Designing an antibody against a Nif11 domain protein

Our target is a Nif11 domain-containing protein from Synechococcales. The site is largely helical, with a hydrophobic patch bordered by polar and charged residues.

Target sequence: MASDQFYLFAALASFSTEIQEKLRRVQTPEAILEIAAQHGYEITLEQLSYYADRLNGEHWIWVNKGEAWRKRFFAKERQLDLQSA

Starting antibody Fv: VH: QVQLVQSGAEVKKPGASVKVSCKASGYTSTNGLINWVRQAPGQGLEWMGWILTEYGYANYAQKVQGRVTMTADTSTSTAYMDLRSLRSDDTAVYYCARVSVSYSGGTYDLSVVWGQGTTVTVSS VL: DIVMTQTPLSLSVTPGQPASISCKSSQSIVHSNGLTLLYWYLQKPGQPPQLLIYEVSKRASGVPDRFSGSGSGTDFTLKISRVEAEDVGIYYCMQMSVYQSTFGQGTKVEIK

Modelled complex:
Amino acid sequence: MASDQFYLFAALASFSTEIQEKLRRVQTPEAILEIAAQHGYEITLEQLSYYADRLNGEHWIWVNKGEAWRKRFFAKERQLDLQSA
Amino acid sequence: QVQLVQSGAEVKKPGASVKVSCKASGYTSTNGLINWVRQAPGQGLEWMGWILTEYGYANYAQKVQGRVTMTADTSTSTAYMDLRSLRSDDTAVYYCARVSVSYSGGTYDLSVVWGQGTTVTVSS
Amino acid sequence: DIVMTQTPLSLSVTPGQPASISCKSSQSIVHSNGLTLLYWYLQKPGQPPQLLIYEVSKRASGVPDRFSGSGSGTDFTLKISRVEAEDVGIYYCMQMSVYQSTFGQGTKVEIK
Repeated sequence: MASDQFYLFAALASFSTEIQEKLRRVQTPEAILEIAAQHGYEITLEQLSYYADRLNGEHWIWVNKGEAWRKRFFAKERQLDLQSA
Repeated sequence: QVQLVQSGAEVKKPGASVKVSCKASGYTSTNGLINWVRQAPGQGLEWMGWILTEYGYANYAQKVQGRVTMTADTSTSTAYMDLRSLRSDDTAVYYCARVSVSYSGGTYDLSVVWGQGTTVTVSS
Repeated sequence: DIVMTQTPLSLSVTPGQPASISCKSSQSIVHSNGLTLLYWYLQKPGQPPQLLIYEVSKRASGVPDRFSGSGSGTDFTLKISRVEAEDVGIYYCMQMSVYQSTFGQGTKVEIK
């Protein structure tokens, strides 16, 4: 169920200023997956979305922006907009 | 101002267990993770593992794998390290250390706050 | 297991003179994309350790600029440009591979 890859990336993000700088600049959930992959961690949107409400570090772009903002950030309609281009 | 306050000294016999607590005071953020580090008398620092407290996920050093459990209670801002099957060479000062990254004034900075240490003595 | 080897293990320094501590890893500690999680700690007598340098060369808040870190791959160095009495203690390097982390054996710095 839970992947060690997700937890290891979350831990890495907790103590790396370089990764936190990248994470604070993302505009899509897919950008987070790419950052993880660049550091050797394969995580999925499903994992990220599943845990997002329990991730409390300010380096996660949705933290302190409220539940509605977080749900829009992960929404399929935003992803569909990208596909229609 | 964040401080980590650990539980008091323990004297144990071989084969027993010890549970050390590490409570954050003045702490209002849940970001960061807790490392556990021990130091035997006259020796260097030895990393024991870390816990990602938001989800209770712990990662242990190979030397203590199977004998250690790290847990956290986020409602009380307290982390725990439980070491079982104690041996005399587990005699050490046990530290917790919280690692976090902050952003202030356009600058990222890494902070590590250490507890005061807990002396655990294992003797027959 | 990544072994971190510090040299020297003991260093006696005249106040105001420079000091240099080497830390060598048994294998590369550079992560994908160049990230290197190498840290330096100072443990003053009777105190818990305190962070000096993180990610090879970044000074922690409140650490004087006479402390500097450098290195890459397997070879890392902590330099103190002018040693002061308050710098006495044991210096440790530490690598953080996320999965397994290790300290060097420590370098004791004392004043002549």

All structures and outcomes here are computed predictions rather than measurements, and only experiments could confirm them. Numbering runs sequentially along each chain. Antibody residues are marked heavy-chain or light-chain, and unmarked residues belong to the target. Each step in this computational run is compared with the parent sequence, the best design so far.

1. We begin with heavy-chain Val101→Asn and light-chain His31→Asp. The valine, in CDR-H3, touches Phe15, Thr17 and Gln20, while the histidine, in CDR-L1, has no stable partner. The modelled interface improves, and both mutations are kept. The asparagine rests against Gln20, the aspartate hydrogen-bonds to His39, and CDR-H3 gains hydrogen bonds to Glu21 and Arg24. Better polar pairing probably helps, though either mutation could be responsible.

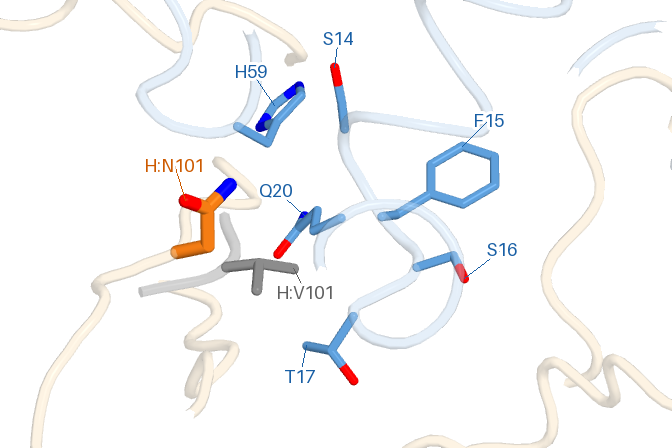
Heavy-chain Val101→Asn near Phe15, Thr17 and Gln20, with the old side chain gray, the new one orange and target residues blue. Only one of the repeated predictions is pictured each time, with dashes for its possible hydrogen bonds; the text follows the consensus of the predictions, so the two can differ.

2. Heavy-chain Tyr55→Phe alters a CDR-H2 ring that lies among Tyr7, Tyr51, Arg54 and Leu55 and hydrogen-bonds to the Arg54 backbone. This is predicted to boost binding and is carried forward. Phenylalanine loses the hydrogen bond but keeps those neighbors and adds Phe6, suggesting that this pocket prefers a nonpolar ring.

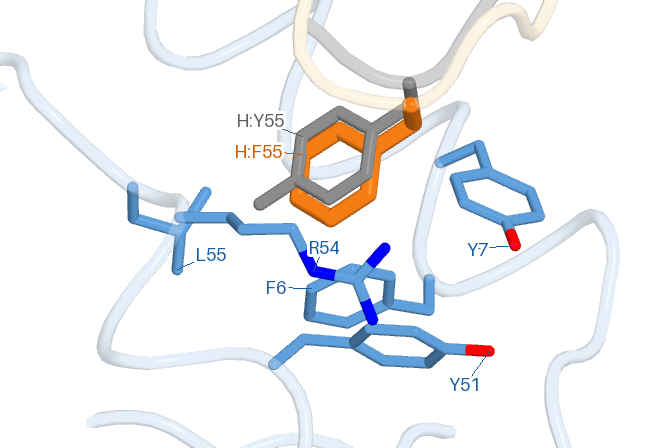
Heavy-chain Tyr55→Phe among Phe6, Tyr7, Tyr51, Arg54 and Leu55.

3. Light-chain Leu35→Val shortens a side chain touching Leu12, Ser16, Glu18, Ile19 and His39. The prediction is essentially unchanged, so the parent sequence stays. Valine only grazes the target, so close packing here seems dispensable.

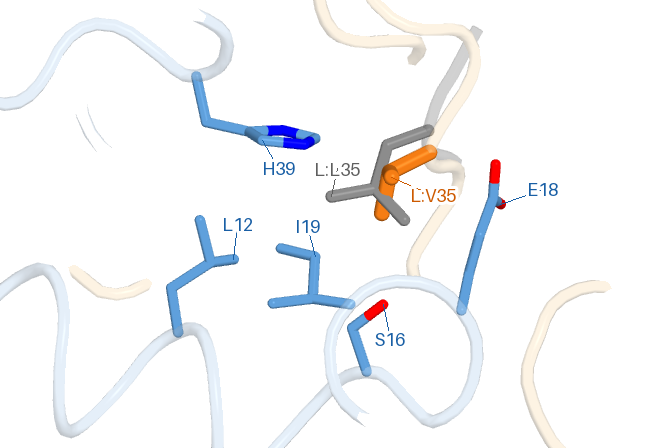
Light-chain Leu35→Val beside Leu12, Ile19 and His39.

4. Heavy-chain Trp50→Glu replaces a ring covering Leu8, Ala11 and Phe15. The modelled interface deteriorates sharply. Glutamate finds no lasting contact, and nearby heavy-chain residues lose packing too. A small, charged side chain is probably a poor cover for this hydrophobic surface.

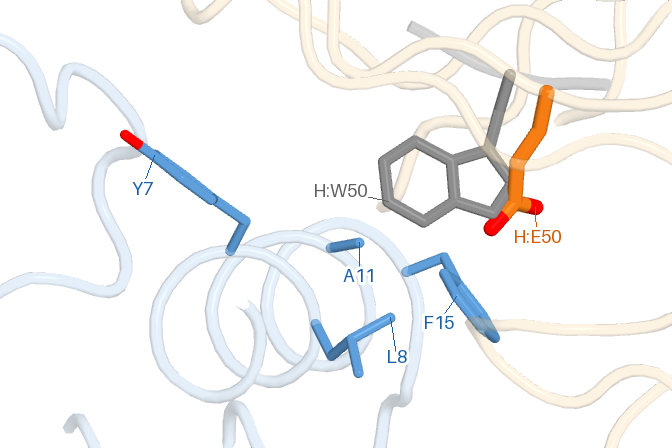
Heavy-chain Trp50→Glu with Leu8, Ala11 and Phe15.

5. Next come heavy-chain Leu52→Arg and light-chain Tyr54→Lys. The leucine touches Tyr7 and Ala11, and the tyrosine, a framework residue, touches Thr17. The pair comes out far behind in the prediction. No reliable pose emerges, so contacts cannot explain the result, although burying arginine against a nonpolar helix face could be costly.

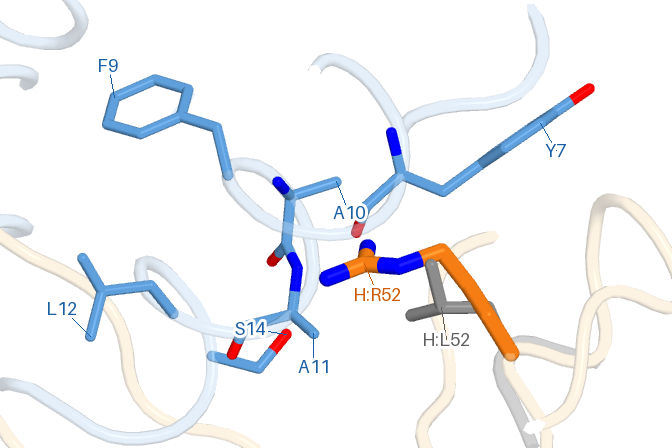
Heavy-chain Leu52→Arg, overlaid on the earlier pose near Tyr7 and Ala11.

6. Heavy-chain Leu33→Phe accompanies heavy-chain Tyr108→Phe. The leucine meets Ala11, Ser14 and Phe15, while the tyrosine lies against Thr17, Gln20, Glu21, Arg24 and His59. The combination is computed to be favorable and becomes the parent sequence. Both rings retain those partners, heavy-chain Phe108 adds Glu58, and heavy-chain Leu52 reaches Ala10, although a few contacts elsewhere disappear. Snugger packing may be the reason, but we cannot credit either mutation alone.

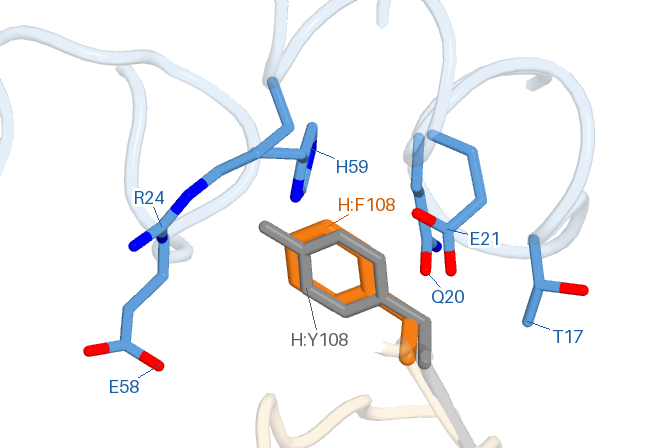
Heavy-chain Tyr108→Phe among Glu21, Arg24, Glu58 and His59.

7. In CDR-H1, heavy-chain Asn31→Asp changes a residue that brushes Asn56, and heavy-chain Phe33→Ile changes the ring on Ala11, Ser14 and Phe15. Predicted binding holds level, and neither is kept. Isoleucine preserves those contacts and aspartate stays peripheral, suggesting that the ring is not essential.

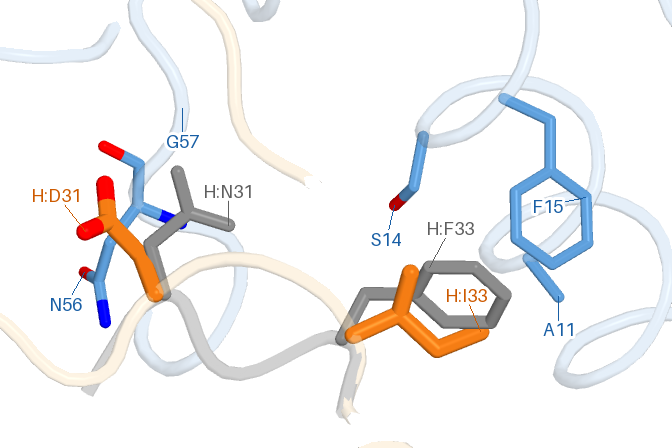
Heavy-chain Phe33→Ile and Asn31→Asp with Ala11, Phe15 and Asn56.

8. Heavy-chain Phe33→Arg replaces that same ring, while light-chain Glu55→Tyr replaces a CDR-L2 residue that hydrogen-bonds to Thr17 near the like-charged Glu18. By the model, this variant is much less likely to bind. It has no dependable pose to inspect. Placing charge beside Phe15 or disturbing the Thr17 bonds might outweigh any relief from repulsion.

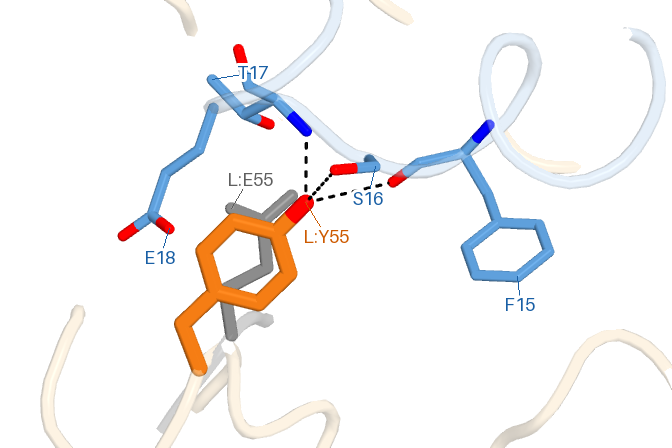
Light-chain Glu55→Tyr near Ser16, Thr17 and Glu18.

9. Heavy-chain Phe55→Tyr and heavy-chain Phe108→Tyr restore hydroxyls to the rings lying against Tyr7 and Glu21, respectively. The change is computed to be strongly unfavorable. The first ring loses Phe6. The second gains a hydrogen bond to the Glu58 backbone, while heavy-chain Asn101 loses its bond to His59. The hydroxyls may cost more to bury than they return, consistent with step 2.

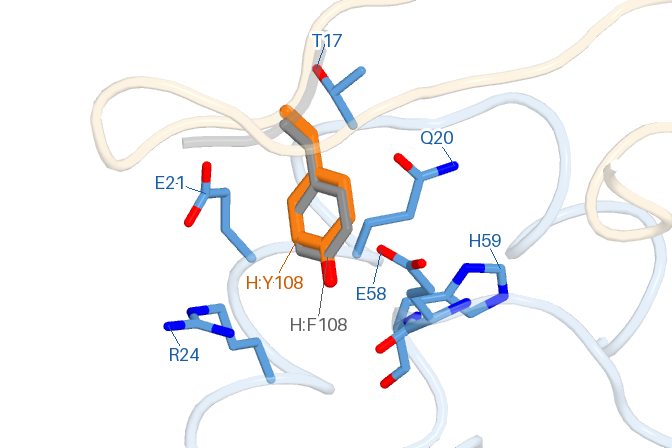
Heavy-chain Phe108→Tyr beside Glu21, Glu58 and His59.

10. Heavy-chain Thr30→Ser trims a residue with no persistent target contact. The prediction hardly moves, and the parent sequence stands. Serine also finds no partner, which probably explains the indifference.

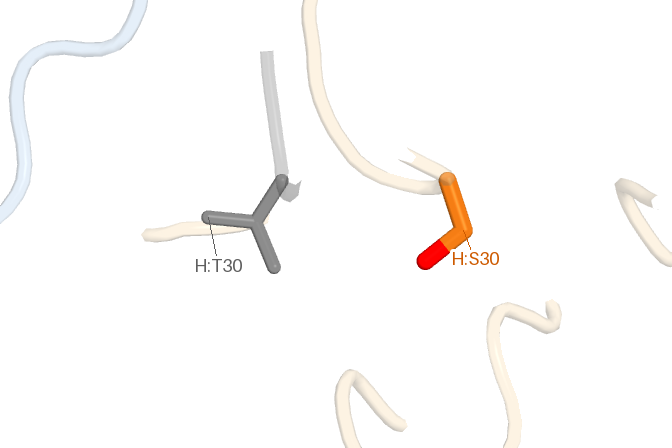
Heavy-chain Thr30→Ser, with the old binder overlaid on the new pose and no target residue close enough to draw.

11. Heavy-chain Tyr57→Met comes with heavy-chain Leu110→Trp. The tyrosine hydrogen-bonds to Asp4 and leans on Tyr7, and the leucine touches Phe15 and Thr17. Together they are predicted to diminish binding. Methionine keeps only Tyr7. Tryptophan keeps both partners, but CDR-H3 loses hydrogen bonds to Glu21 and His59, perhaps because the added bulk shifts the loop.

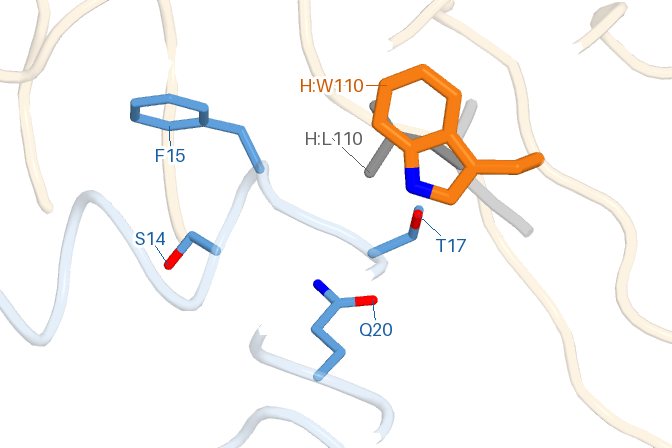
Heavy-chain Leu110→Trp near Phe15, Thr17 and Gln20.

12. Heavy-chain Tyr57→Leu again replaces the partner of Asp4, while heavy-chain Asn101→Asp replaces an amide now hydrogen-bonded to Gln20 and His59. The modelled interface deteriorates greatly. Leucine loses Asp4. Aspartate forms a salt bridge with Arg24 but gives up the Gln20 hydrogen bond, and neighboring CDR-H3 contacts fall away. The new charge may disrupt that network, though its effect is not isolated.

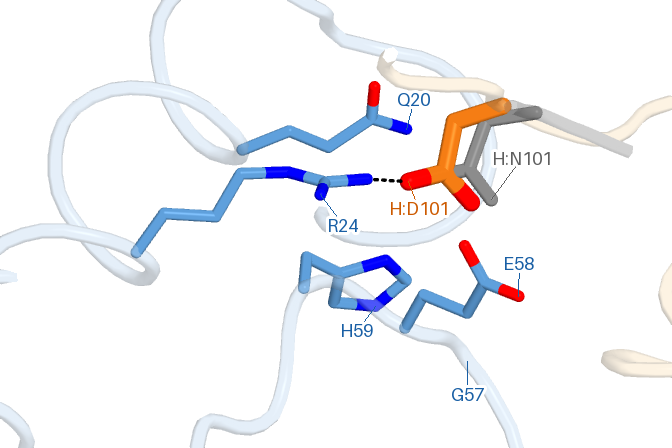
Heavy-chain Asn101→Asp with Gln20, Arg24 and His59.

13. We turn to light-chain Leu37→Phe and light-chain Ser97→Asp. The leucine contacts Phe15 and Ser16, and the serine skims Phe15. The pair ties with the parent sequence in the prediction and is dropped. Phenylalanine adds Leu12 and aspartate remains marginal, while gains and losses elsewhere may cancel.

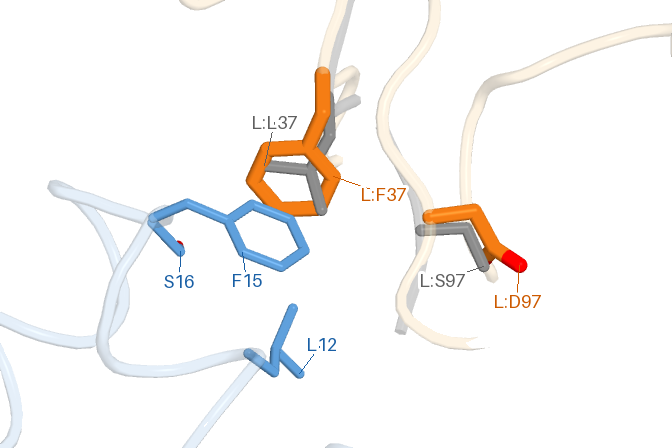
Light-chain Leu37→Phe and Ser97→Asp beside Leu12, Phe15 and Ser16.

14. Heavy-chain Asn31→Asp now appears alone, at its glancing contact with Asn56. It is computed to be neutral and is not retained. Aspartate touches Asn56 just as lightly, so this position seems to contribute little.

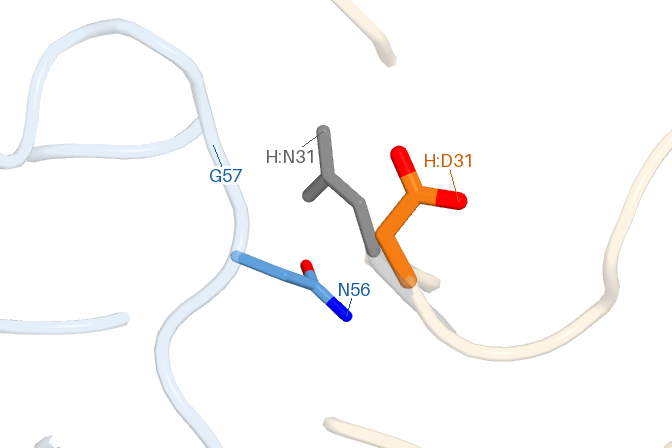
Heavy-chain Asn31→Asp near Asn56 and Gly57.

15. Heavy-chain Tyr57→Val removes the ring on Asp4 and Tyr7, and light-chain Ser32→Arg lengthens a residue that just reaches Gln38. Expected binding is about the same, so neither is adopted. Valine keeps only Tyr7, and arginine brushes Ala37, Gln38 and Gly40. Unless arginine compensates, the Asp4 bond is dispensable, which points toward the accompanying mutations in steps 11 and 12.

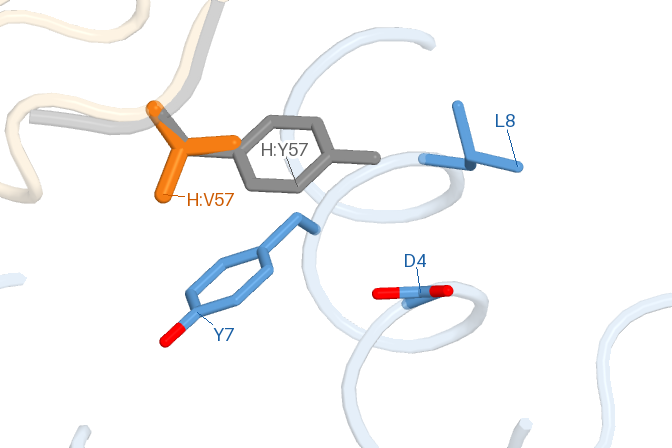
Heavy-chain Tyr57→Val with Asp4, Tyr7 and Leu8.

16. Heavy-chain Tyr103→Ser takes a ring off Arg24, while light-chain Ser32→Ile revisits the faint Gln38 contact. The modelled interface is comparable, and the parent sequence remains. The new serine hydrogen-bonds to Glu58, possibly offsetting the lost packing and a lost bond to Glu21. Isoleucine stays at the margin.

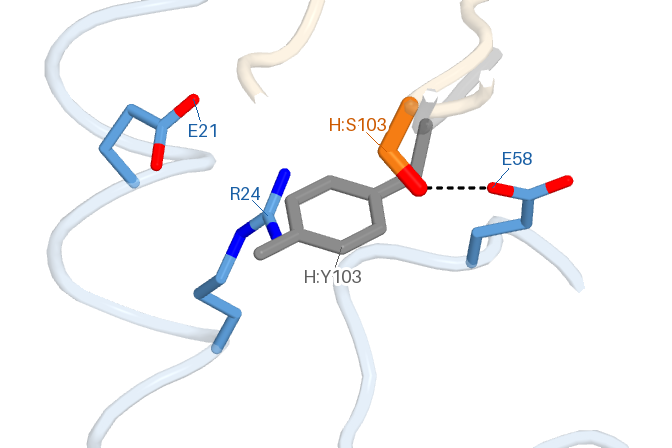
Heavy-chain Tyr103→Ser near Glu21, Arg24 and Glu58.

17. Heavy-chain Phe33→Asn and heavy-chain Trp50→Ile replace two rings that together cover Leu8, Ala11, Ser14 and Phe15. The variant comes out behind in the prediction. Both new residues touch Phe15, and asparagine hydrogen-bonds to Ser14, but neither reaches Leu8 or Ala11. Reduced hydrophobic coverage is the likely cost.

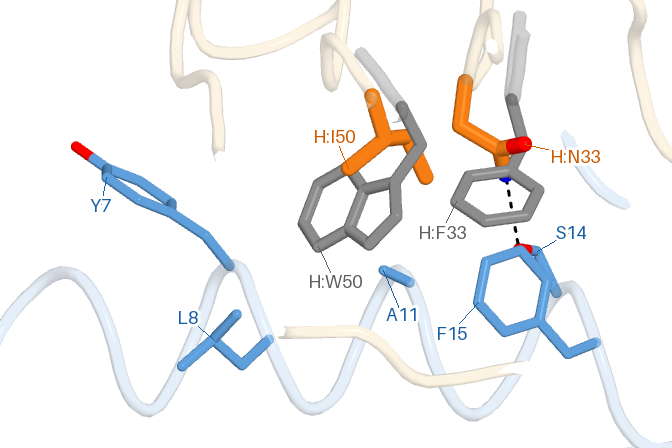
Heavy-chain Phe33→Asn and Trp50→Ile with Leu8, Ala11, Ser14 and Phe15.

18. Heavy-chain Leu52→Arg is paired with light-chain Ser97→Ile. The leucine sits against Tyr7, Ala10 and Ala11, and the serine grazes Phe15. This is predicted to diminish binding severely, and the model settles on no trustworthy pose. The arginine, shared with step 5, is the likelier cause, although it is never tested alone.

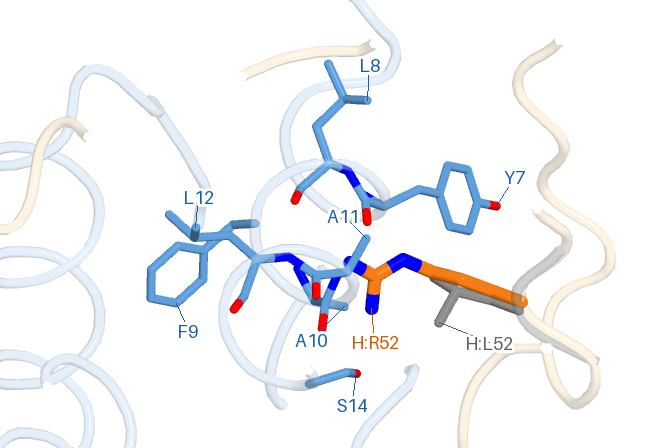
Heavy-chain Leu52→Arg, superimposed on the earlier pose beside Tyr7, Ala10 and Ala11.

The best design is therefore the one from step 6, which comes out far ahead of the start in the prediction and has a confidently modelled interface. It carries heavy-chain Leu33→Phe, Tyr55→Phe, Val101→Asn and Tyr108→Phe, plus light-chain His31→Asp.

Final sequences: VH: QVQLVQSGAEVKKPGASVKVSCKASGYTSTNGFINWVRQAPGQGLEWMGWILTEFGYANYAQKVQGRVTMTADTSTSTAYMDLRSLRSDDTAVYYCARVSNSYSGGTFDLSVVWGQGTTVTVSS VL: DIVMTQTPLSLSVTPGQPASISCKSSQSIVDSNGLTLLYWYLQKPGQPPQLLIYEVSKRASGVPDRFSGSGSGTDFTLKISRVEAEDVGIYYCMQMSVYQSTFGQGTKVEIK

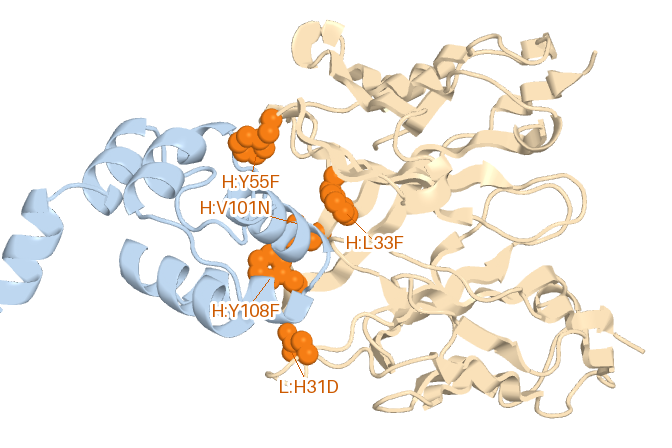
The final complex, with the target pale blue, the binder pale orange and side chains that differ from the start as orange spheres.

So what does this target want? The predictions favor hydrophobic cover over the helix face from Tyr7 to Phe15, supplied by heavy-chain Trp50, heavy-chain Leu52 and a nonpolar residue such as phenylalanine or isoleucine at heavy-chain position 33. They favor phenylalanine over tyrosine at heavy-chain position 55 and, less certainly, at heavy-chain position 108.

Around that core, the favored design supplies polar partners: neutral heavy-chain Asn101 for Gln20 and His59, light-chain Asp31 for His39, and light-chain Glu55 for Thr17. Peripheral sites, including heavy-chain positions 30 and 31, tolerate the mutations tried without predicted gain.

The predictions argue against putting charge on the hydrophobic face or shrinking its cover. More tentatively, they disfavor an acid at heavy-chain position 101 and extra bulk at heavy-chain position 110. In these models, a new hydrogen bond or salt bridge is no assurance of better binding when the contacts around it are lost.